Student: The target is a bacterial DUF3558 domain-containing protein.

Target sequence: MNRSVKVAGVLLLALSAGACGRTDVRPIEQPTFTTPTTPATAKYVAVPTCEQIEQKVPGLPKLRSGNENPSPFVDMYTGCEFQKIPDYPRIGLAISVWRDEPGKDKARERFDDSTDPADDGPADVGVGERAKWQNAKDNDSCSLIILDANAVLMLDHKPSDKLNPKSEECRGRLKELARTFYAVVQPS

Starting minibinder: NKGLSWGERMFMFMNMLELKRLKREVTKARKNYIEAIKNGESEEIIERDRLWLEYYKRKLRILKKAL

In silico complex, binder last:
Amino acid sequence: MNRSVKVAGVLLLALSAGACGRTDVRPIEQPTFTTPTTPATAKYVAVPTCEQIEQKVPGLPKLRSGNENPSPFVDMYTGCEFQKIPDYPRIGLAISVWRDEPGKDKARERFDDSTDPADDGPADVGVGERAKWQNAKDNDSCSLIILDANAVLMLDHKPSDKLNPKSEECRGRLKELARTFYAVVQPS
Amino acid sequence: NKGLSWGERMFMFMNMLELKRLKREVTKARKNYIEAIKNGESEEIIERDRLWLEYYKRKLRILKKAL
């Protein structure tokens, strides 16, 4: 039952008067375009580099490439591809962090927005607040997304050219990677 | 699409999700602004709602340029 979500689009209809201002959950204060303030309660305030991930997560293939670019909309990001081409496995590990005051809401919305109707649904990984399986962005890989506080972790595993992505060889390994990667990204 | 690494593709994926979120925030901010005018709210509330609408419109424009 989904009662907490009251996203009313701009309907052509006149507003339905109920309680005044009830869609204005935002702000008493005016917006700014300055660097956001990180609240003391933010769980994640940093992301590792791909080289640090390679050093700390055992059993990864060689780091092939990484993207560690910040943006105004993904506050901190590290996304890494591990593969000794042309061999398998190929493993992808990524973390996105939003350090600002609404960062937990941003992370949750990204997690929720990532849902595809064809996805298998919740994953039992044992770390983070919520986890779910995703359809692979590439053919024949298994993918996992994890929500934890103000962070989203994304993981991908392609063990070979032609493996069923729902197999334990694919998903079992990915769950192990998720637990290790989660440990690596925990704040000090 | 042209030799992007997995990490780059996931970064773009997260940006596309942010685009979706910003579109929702613009819609909500516009609704709040229009409703404030229709309800005869104070000038301070109306101006604050206008500033939030412009804020999200600007963030959306910046993201679209970065994509």

All structures and outcomes here are predictions, with no experiment behind them.

Does the first trial, W6Y, L22F and K28M, raise, lower or preserve binding?

Tutor: It preserves predicted binding, so the starting design remains the incumbent. The pose shifts, but binder Tyr6 lies against target Glu81, Gly92 and Leu93, as Trp6 did. Binder position 22 loses target Phe73, while Met28 removes a positive charge near target Arg26. These effects may cancel.

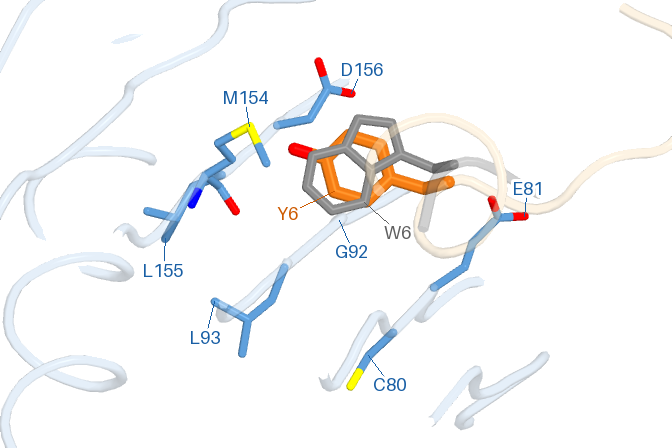
W6Y near target Glu81, Gly92 and Met154, with the old side chain gray, the new one orange and target residues blue. Only one of the repeated predictions is pictured each time, with dashes for its possible hydrogen bonds; some don't hold up in repeat predictions, and the text doesn't count them.

Student: What do W6L, F13Y and M14D do to the interaction?

Tutor: They are predicted to loosen it, and no reliable pose emerges. Leucine may cover less of the target's strands than binder Trp6, and aspartate puts a charge where binder Met14 met target Trp98 and Met154.

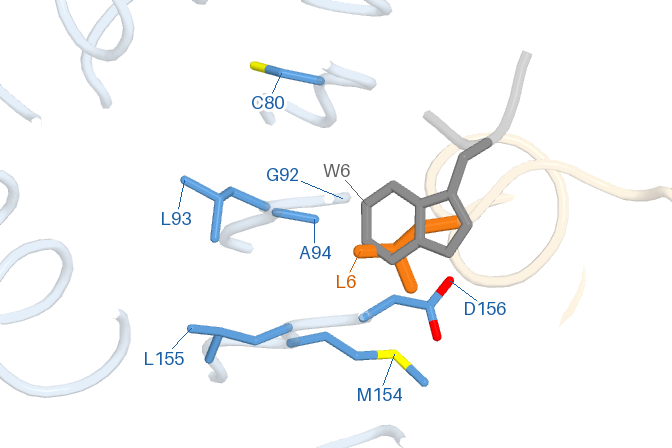
W6L beside target Gly92, Leu93 and Met154.

Student: Is F11R a downgrade from the incumbent?

Tutor: No, a predicted upgrade, and it is carried forward. Binder Arg11 gives up target Val74 but keeps the packing and backbone hydrogen bond with Tyr77. It adds a hydrogen bond to target Pro70's backbone, and binder Asn15 gains one to target Ser71. This loop seems to welcome polar partners.

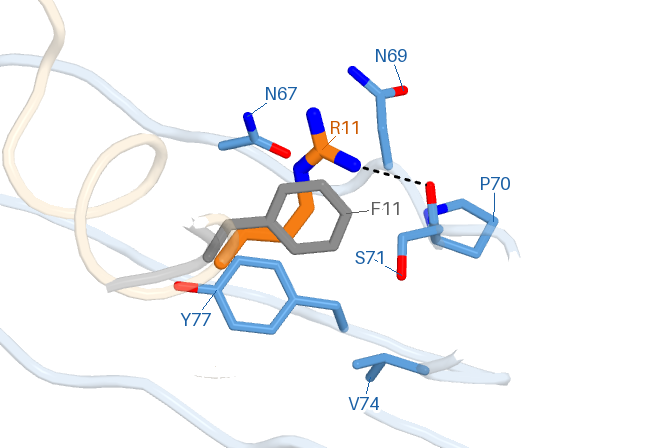
F11R beside target Pro70, Ser71 and Tyr77.

Student: Any binding benefit from E35F?

Tutor: No predicted benefit or harm, so it is not kept. Neither side chain makes steady contact with the target.

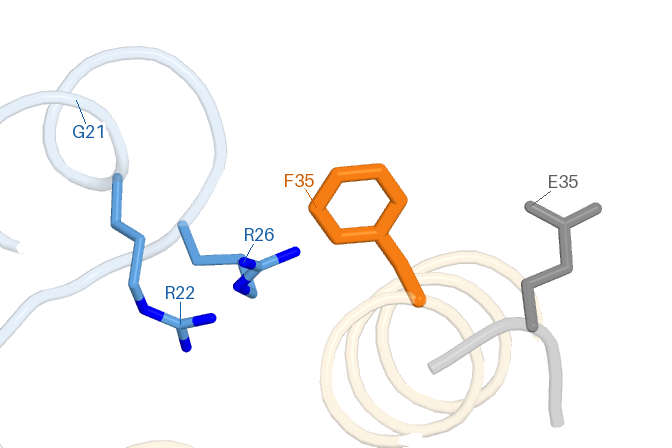
E35F with target Gly21, Arg22 and Arg26.

Student: Good or bad for binding: R11Q, L17S and D49Q?

Tutor: Very bad in the prediction, with no dependable pose. Serine probably cannot replace binder Leu17's packing against the target helix at Arg110, Asp113 and Ser114, and glutamine may not reach target Pro70. Binder Asp49 had little contact to lose.

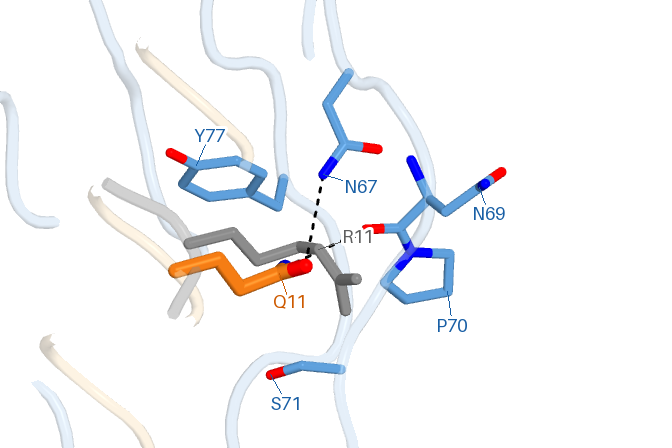
R11Q near target Pro70 and Tyr77.

Student: Do R48E, Y55F and K59E raise, lower or preserve binding?

Tutor: They lower predicted binding sharply, leaving the pose uncertain. Binder Arg48 donated a hydrogen bond to target Pro27's backbone, which glutamate cannot do, and binder Tyr55 rested on target Pro31 and Phe33. No one edit can be blamed.

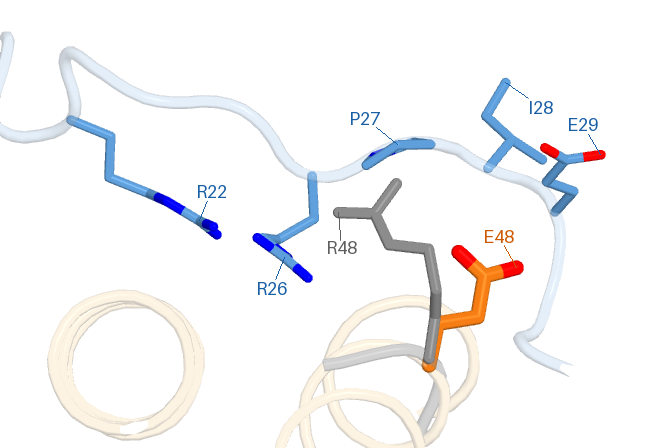
R48E laid onto the earlier pose, near target Pro27 and Ile28.

Student: What does F13I do to the interaction?

Tutor: It greatly loosens the modelled interaction, and the binder cannot be placed reliably. Binder Phe13 touched target Ser114 and Met154. Perhaps the shorter, branched isoleucine cannot span them in this incumbent's pose.

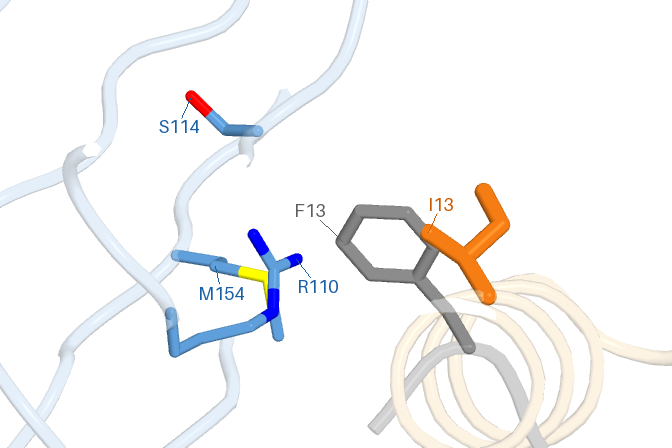
F13I beside target Ser114 and Met154.

Student: Are N15M, L17F and R48K a downgrade?

Tutor: Yes, a predicted downgrade. Binder Met15 touches target Ser71 without the former hydrogen bond, binder Phe17 trades target Ser114 for Glu109, and binder Lys48 lets go of target Pro27 and Ile28. The pose shifts, and a new salt bridge from binder Lys20 to target Asp113 apparently cannot compensate.

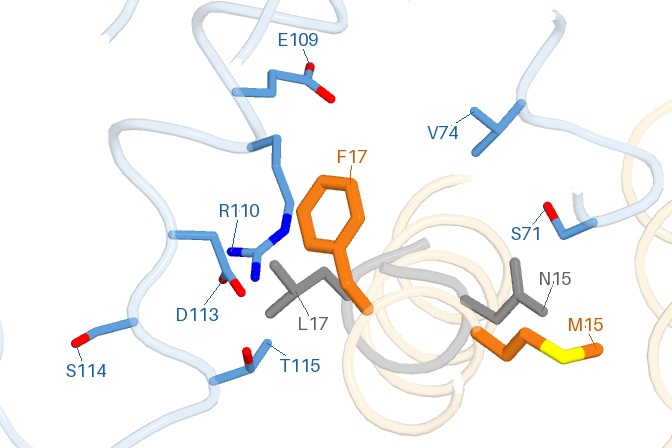
L17F and N15M near target Ser71, Arg110 and Asp113.

Student: Any benefit from N39Y?

Tutor: Neither benefit nor harm is predicted, and the incumbent stays. Binder position 39 has no lasting target contact either way.

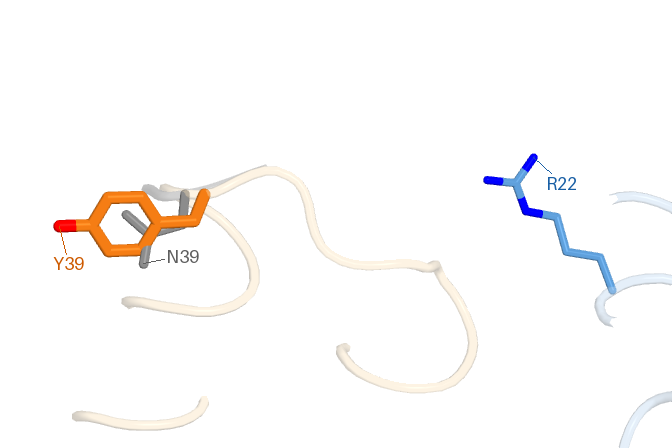
N39Y with target Arg22.

Student: Good or bad: M14F, R21Y and K59S?

Tutor: Good for predicted binding, and all three join the incumbent, which takes a different pose. Binder Phe14 keeps target Trp98 but exchanges Arg110 and Met154 for Pro70, Ser71 and Val74. Binder Tyr21 gives up a salt bridge to target Glu109 and lies against Phe73 and Arg110, where arginine had brought like charges together. Binder Ser59 makes no steady contact. The rings plausibly suit these surfaces, though their contributions cannot be separated.

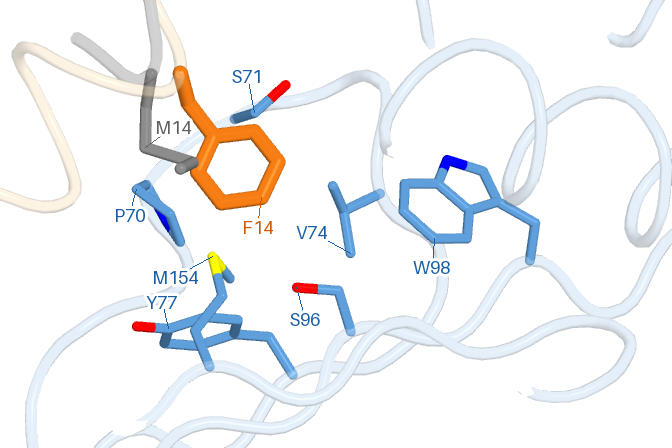
M14F near target Pro70, Val74 and Trp98, with the old binder laid onto the new pose.

Student: Do R11P, L51K and R58P raise, lower or preserve binding?

Tutor: They lower it steeply in the prediction, with no trustworthy pose. Binder Arg11 and Leu51 only grazed the target, while binder Arg58 touched target Ile28. A proline in each helix may disrupt the binder's own structure.

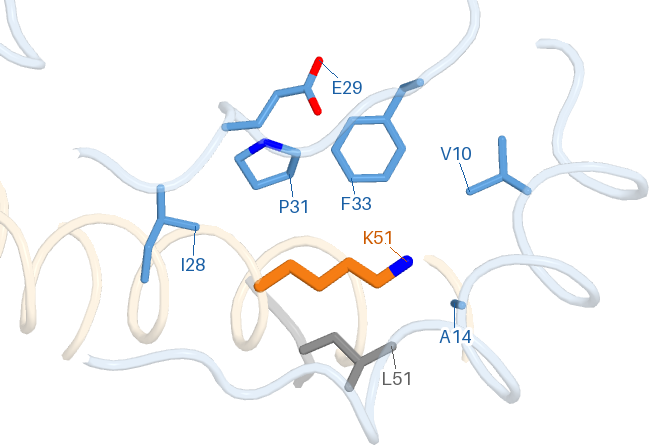
L51K near target Pro31 and Phe33.

Student: What do M10I, Y55F and R58Q do to the interaction?

Tutor: Nothing notable; the modelled interaction holds, and the incumbent stays. Binder Ile10 adds target Tyr77, binder Phe55 spreads along target Ile28 to Pro31, and binder Gln58 retains target Ile28. The contacts don't explain why the extra packing brings no gain.

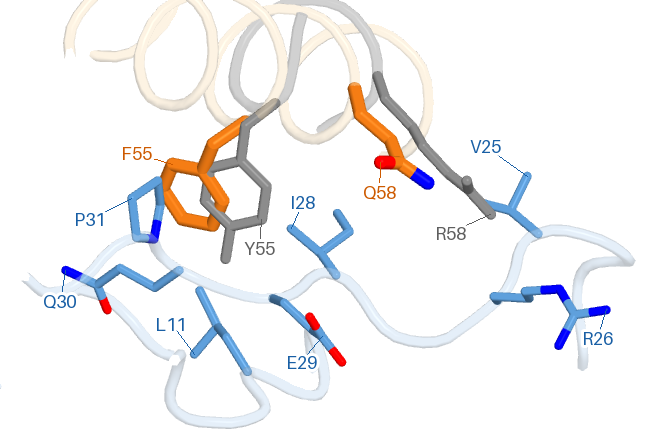
Y55F and R58Q beside target Ile28, Gln30 and Pro31.

Student: Should M12A, F13I and R61E count as a downgrade?

Tutor: No, a predicted upgrade, and all three are kept. Binder Ile13 retains target Met154 but loses Ser114, the pose shifts, and binder Met10 gains target Ala94. Binder positions 12 and 61 have no steady contact before or after. F13I alone fared very badly earlier, so the changed pose or the accompanying edits probably make it acceptable.

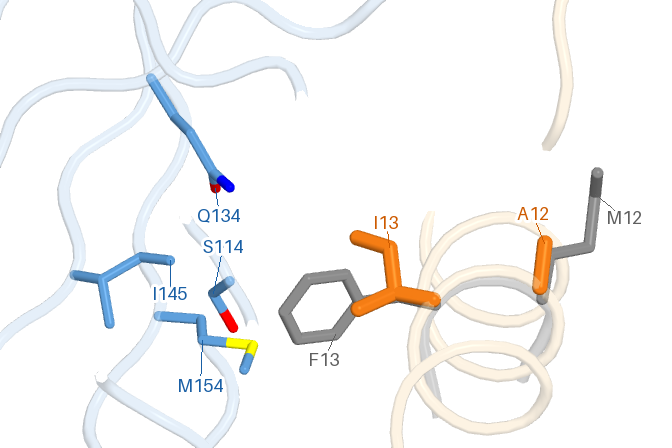
F13I and M12A with target Ser114 and Met154.

Student: Any benefit from W6H, R9S and F14Y?

Tutor: None. They are a major predicted liability, with no convincing pose. Histidine is smaller than binder Trp6, which covered the target's strands and hydrogen-bonded to their backbone at Cys80 and Leu93. Serine cannot make binder Arg9's salt bridge to target Asp156, and tyrosine adds a hydroxyl at a largely nonpolar patch. Any of these could matter.

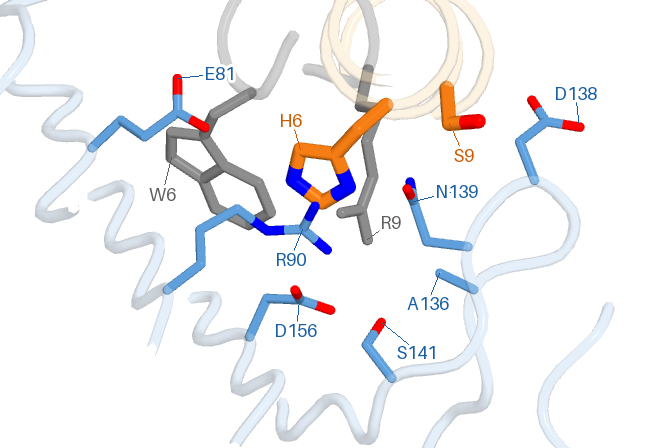
W6H and R9S laid onto the earlier pose, near target Glu81, Arg90 and Asp156.

Student: Good or bad: E18N?

Tutor: Very bad for predicted binding. Binder Asn18 hydrogen-bonds to target Ser71 and Arg110, but glutamate's salt bridge to Arg110 is gone. The pose shifts, and binder Trp6 loses its hydrogen bonds and its contact with target Met154. The negative charge seems to help position the whole helix.

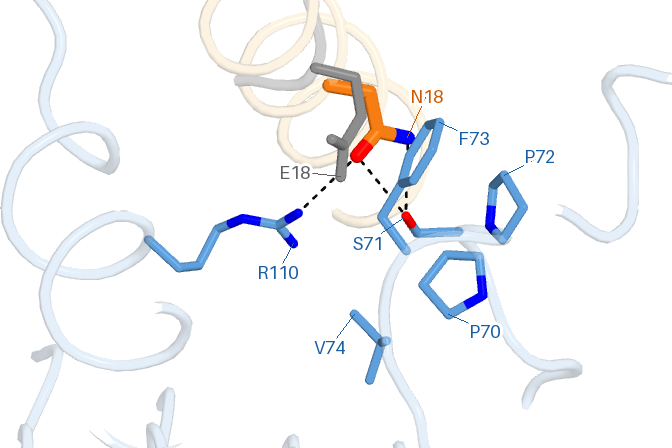
E18N beside target Ser71, Phe73 and Arg110.

Student: Do G7M, E18K and W52K raise, lower or preserve binding?

Tutor: They greatly lower computed binding. In a different pose, binder Met7 gains packing around target Asn67 and Cys80, but binder Lys18 leaves target Arg110 for Asp75, and binder Lys52 loses tryptophan's hold on target Pro31 and Phe33. Those losses probably outweigh the gain.

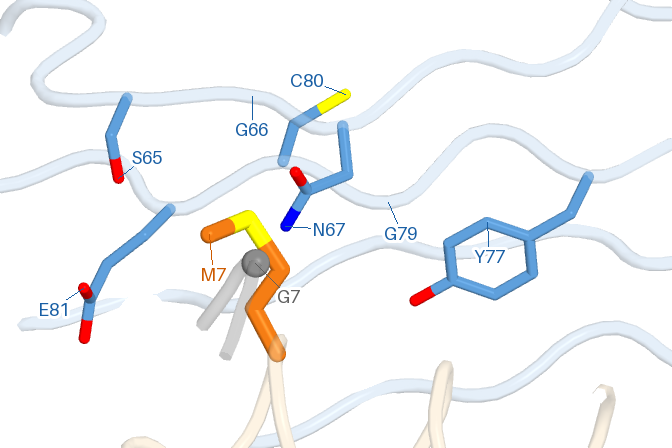
G7M near target Asn67, Tyr77 and Cys80.

Student: What do E18R, R24A and L51R do to the interaction?

Tutor: They are expected to loosen it severely, and no clear pose results. Binder Arg18 would likely repel target Arg110, alanine cannot keep binder Arg24's salt bridges to target Glu109 and Asp113, and a charge replaces binder Leu51 against target Phe33.

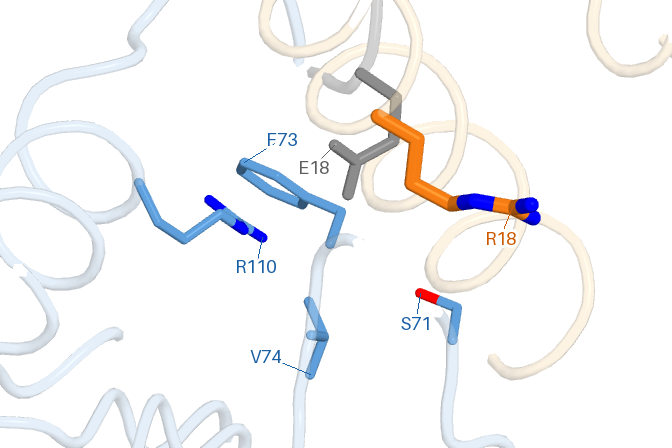
E18R near target Ser71, Phe73 and Arg110.

Student: Is F14R a downgrade?

Tutor: Yes, a large predicted one, leaving the pose unresolved. Binder Phe14 nestled among target Pro70, Ser71, Val74 and Met154, a mostly nonpolar site that probably accommodates a charge poorly.

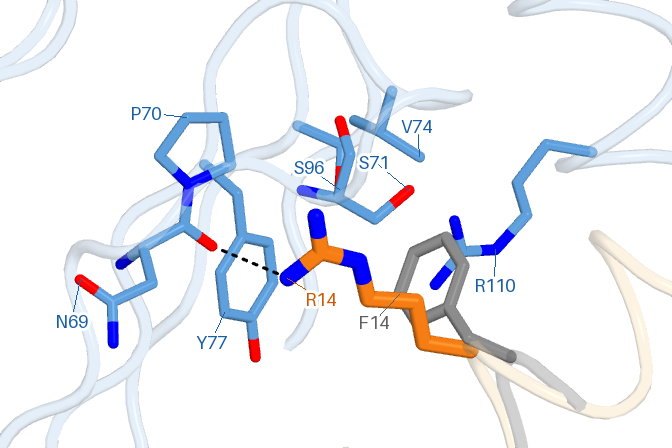
F14R near target Pro70, Ser71 and Val74.

Student: Which design is best overall?

Tutor: The incumbent carrying F11R, M12A, F13I, M14F, R21Y, K59S and R61E. It is predicted to bind far better than the start, with a confidently modelled interface.

Its sequence: NKGLSWGERMRAIFNMLELKYLKREVTKARKNYIEAIKNGESEEIIERDRLWLEYYKRSLEILKKAL

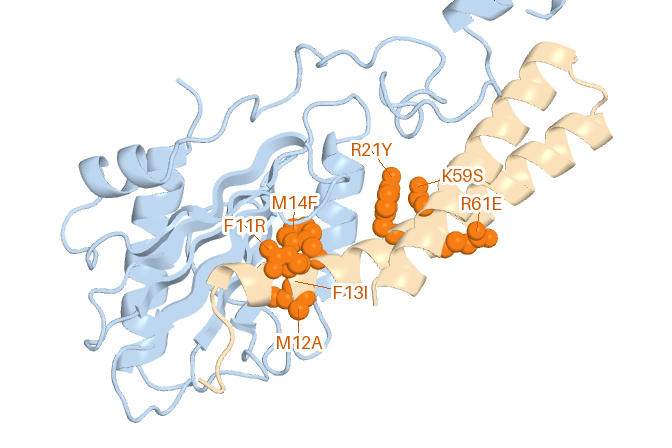
The whole final complex, with the target pale blue, the binder pale orange and side chains that differ from the start as orange spheres.

Student: What does this target want from a binder?

Tutor: The predictions favor a first helix with a hydrophobic face: binder Trp6, Met10 and Ile13 on the strands around target Met154, Phe14 against target Pro70 and Val74, and Leu17 on the target's helix. Tyrosine at binder position 6 is tolerated in one combination. Binder Tyr21 and Leu22 cover target Phe73.

They also favor matched charges, most clearly binder Glu18 opposite target Arg110. Binder Arg9 pairs with target Asp156, and binder Arg24 with target Glu109 and Asp113, though neither is tested alone. On the second helix, bulky binder Arg48, Leu51, Trp52 and Tyr55 line the target loop at Ile28, Pro31 and Phe33.

The predictions argue against a charge at binder position 14, losing the acid at 18 and, less directly, helix prolines or small side chains at 6 and 17. Lone edits away from the interface change little, and the best choice at position 13 appears to depend on the rest of the design.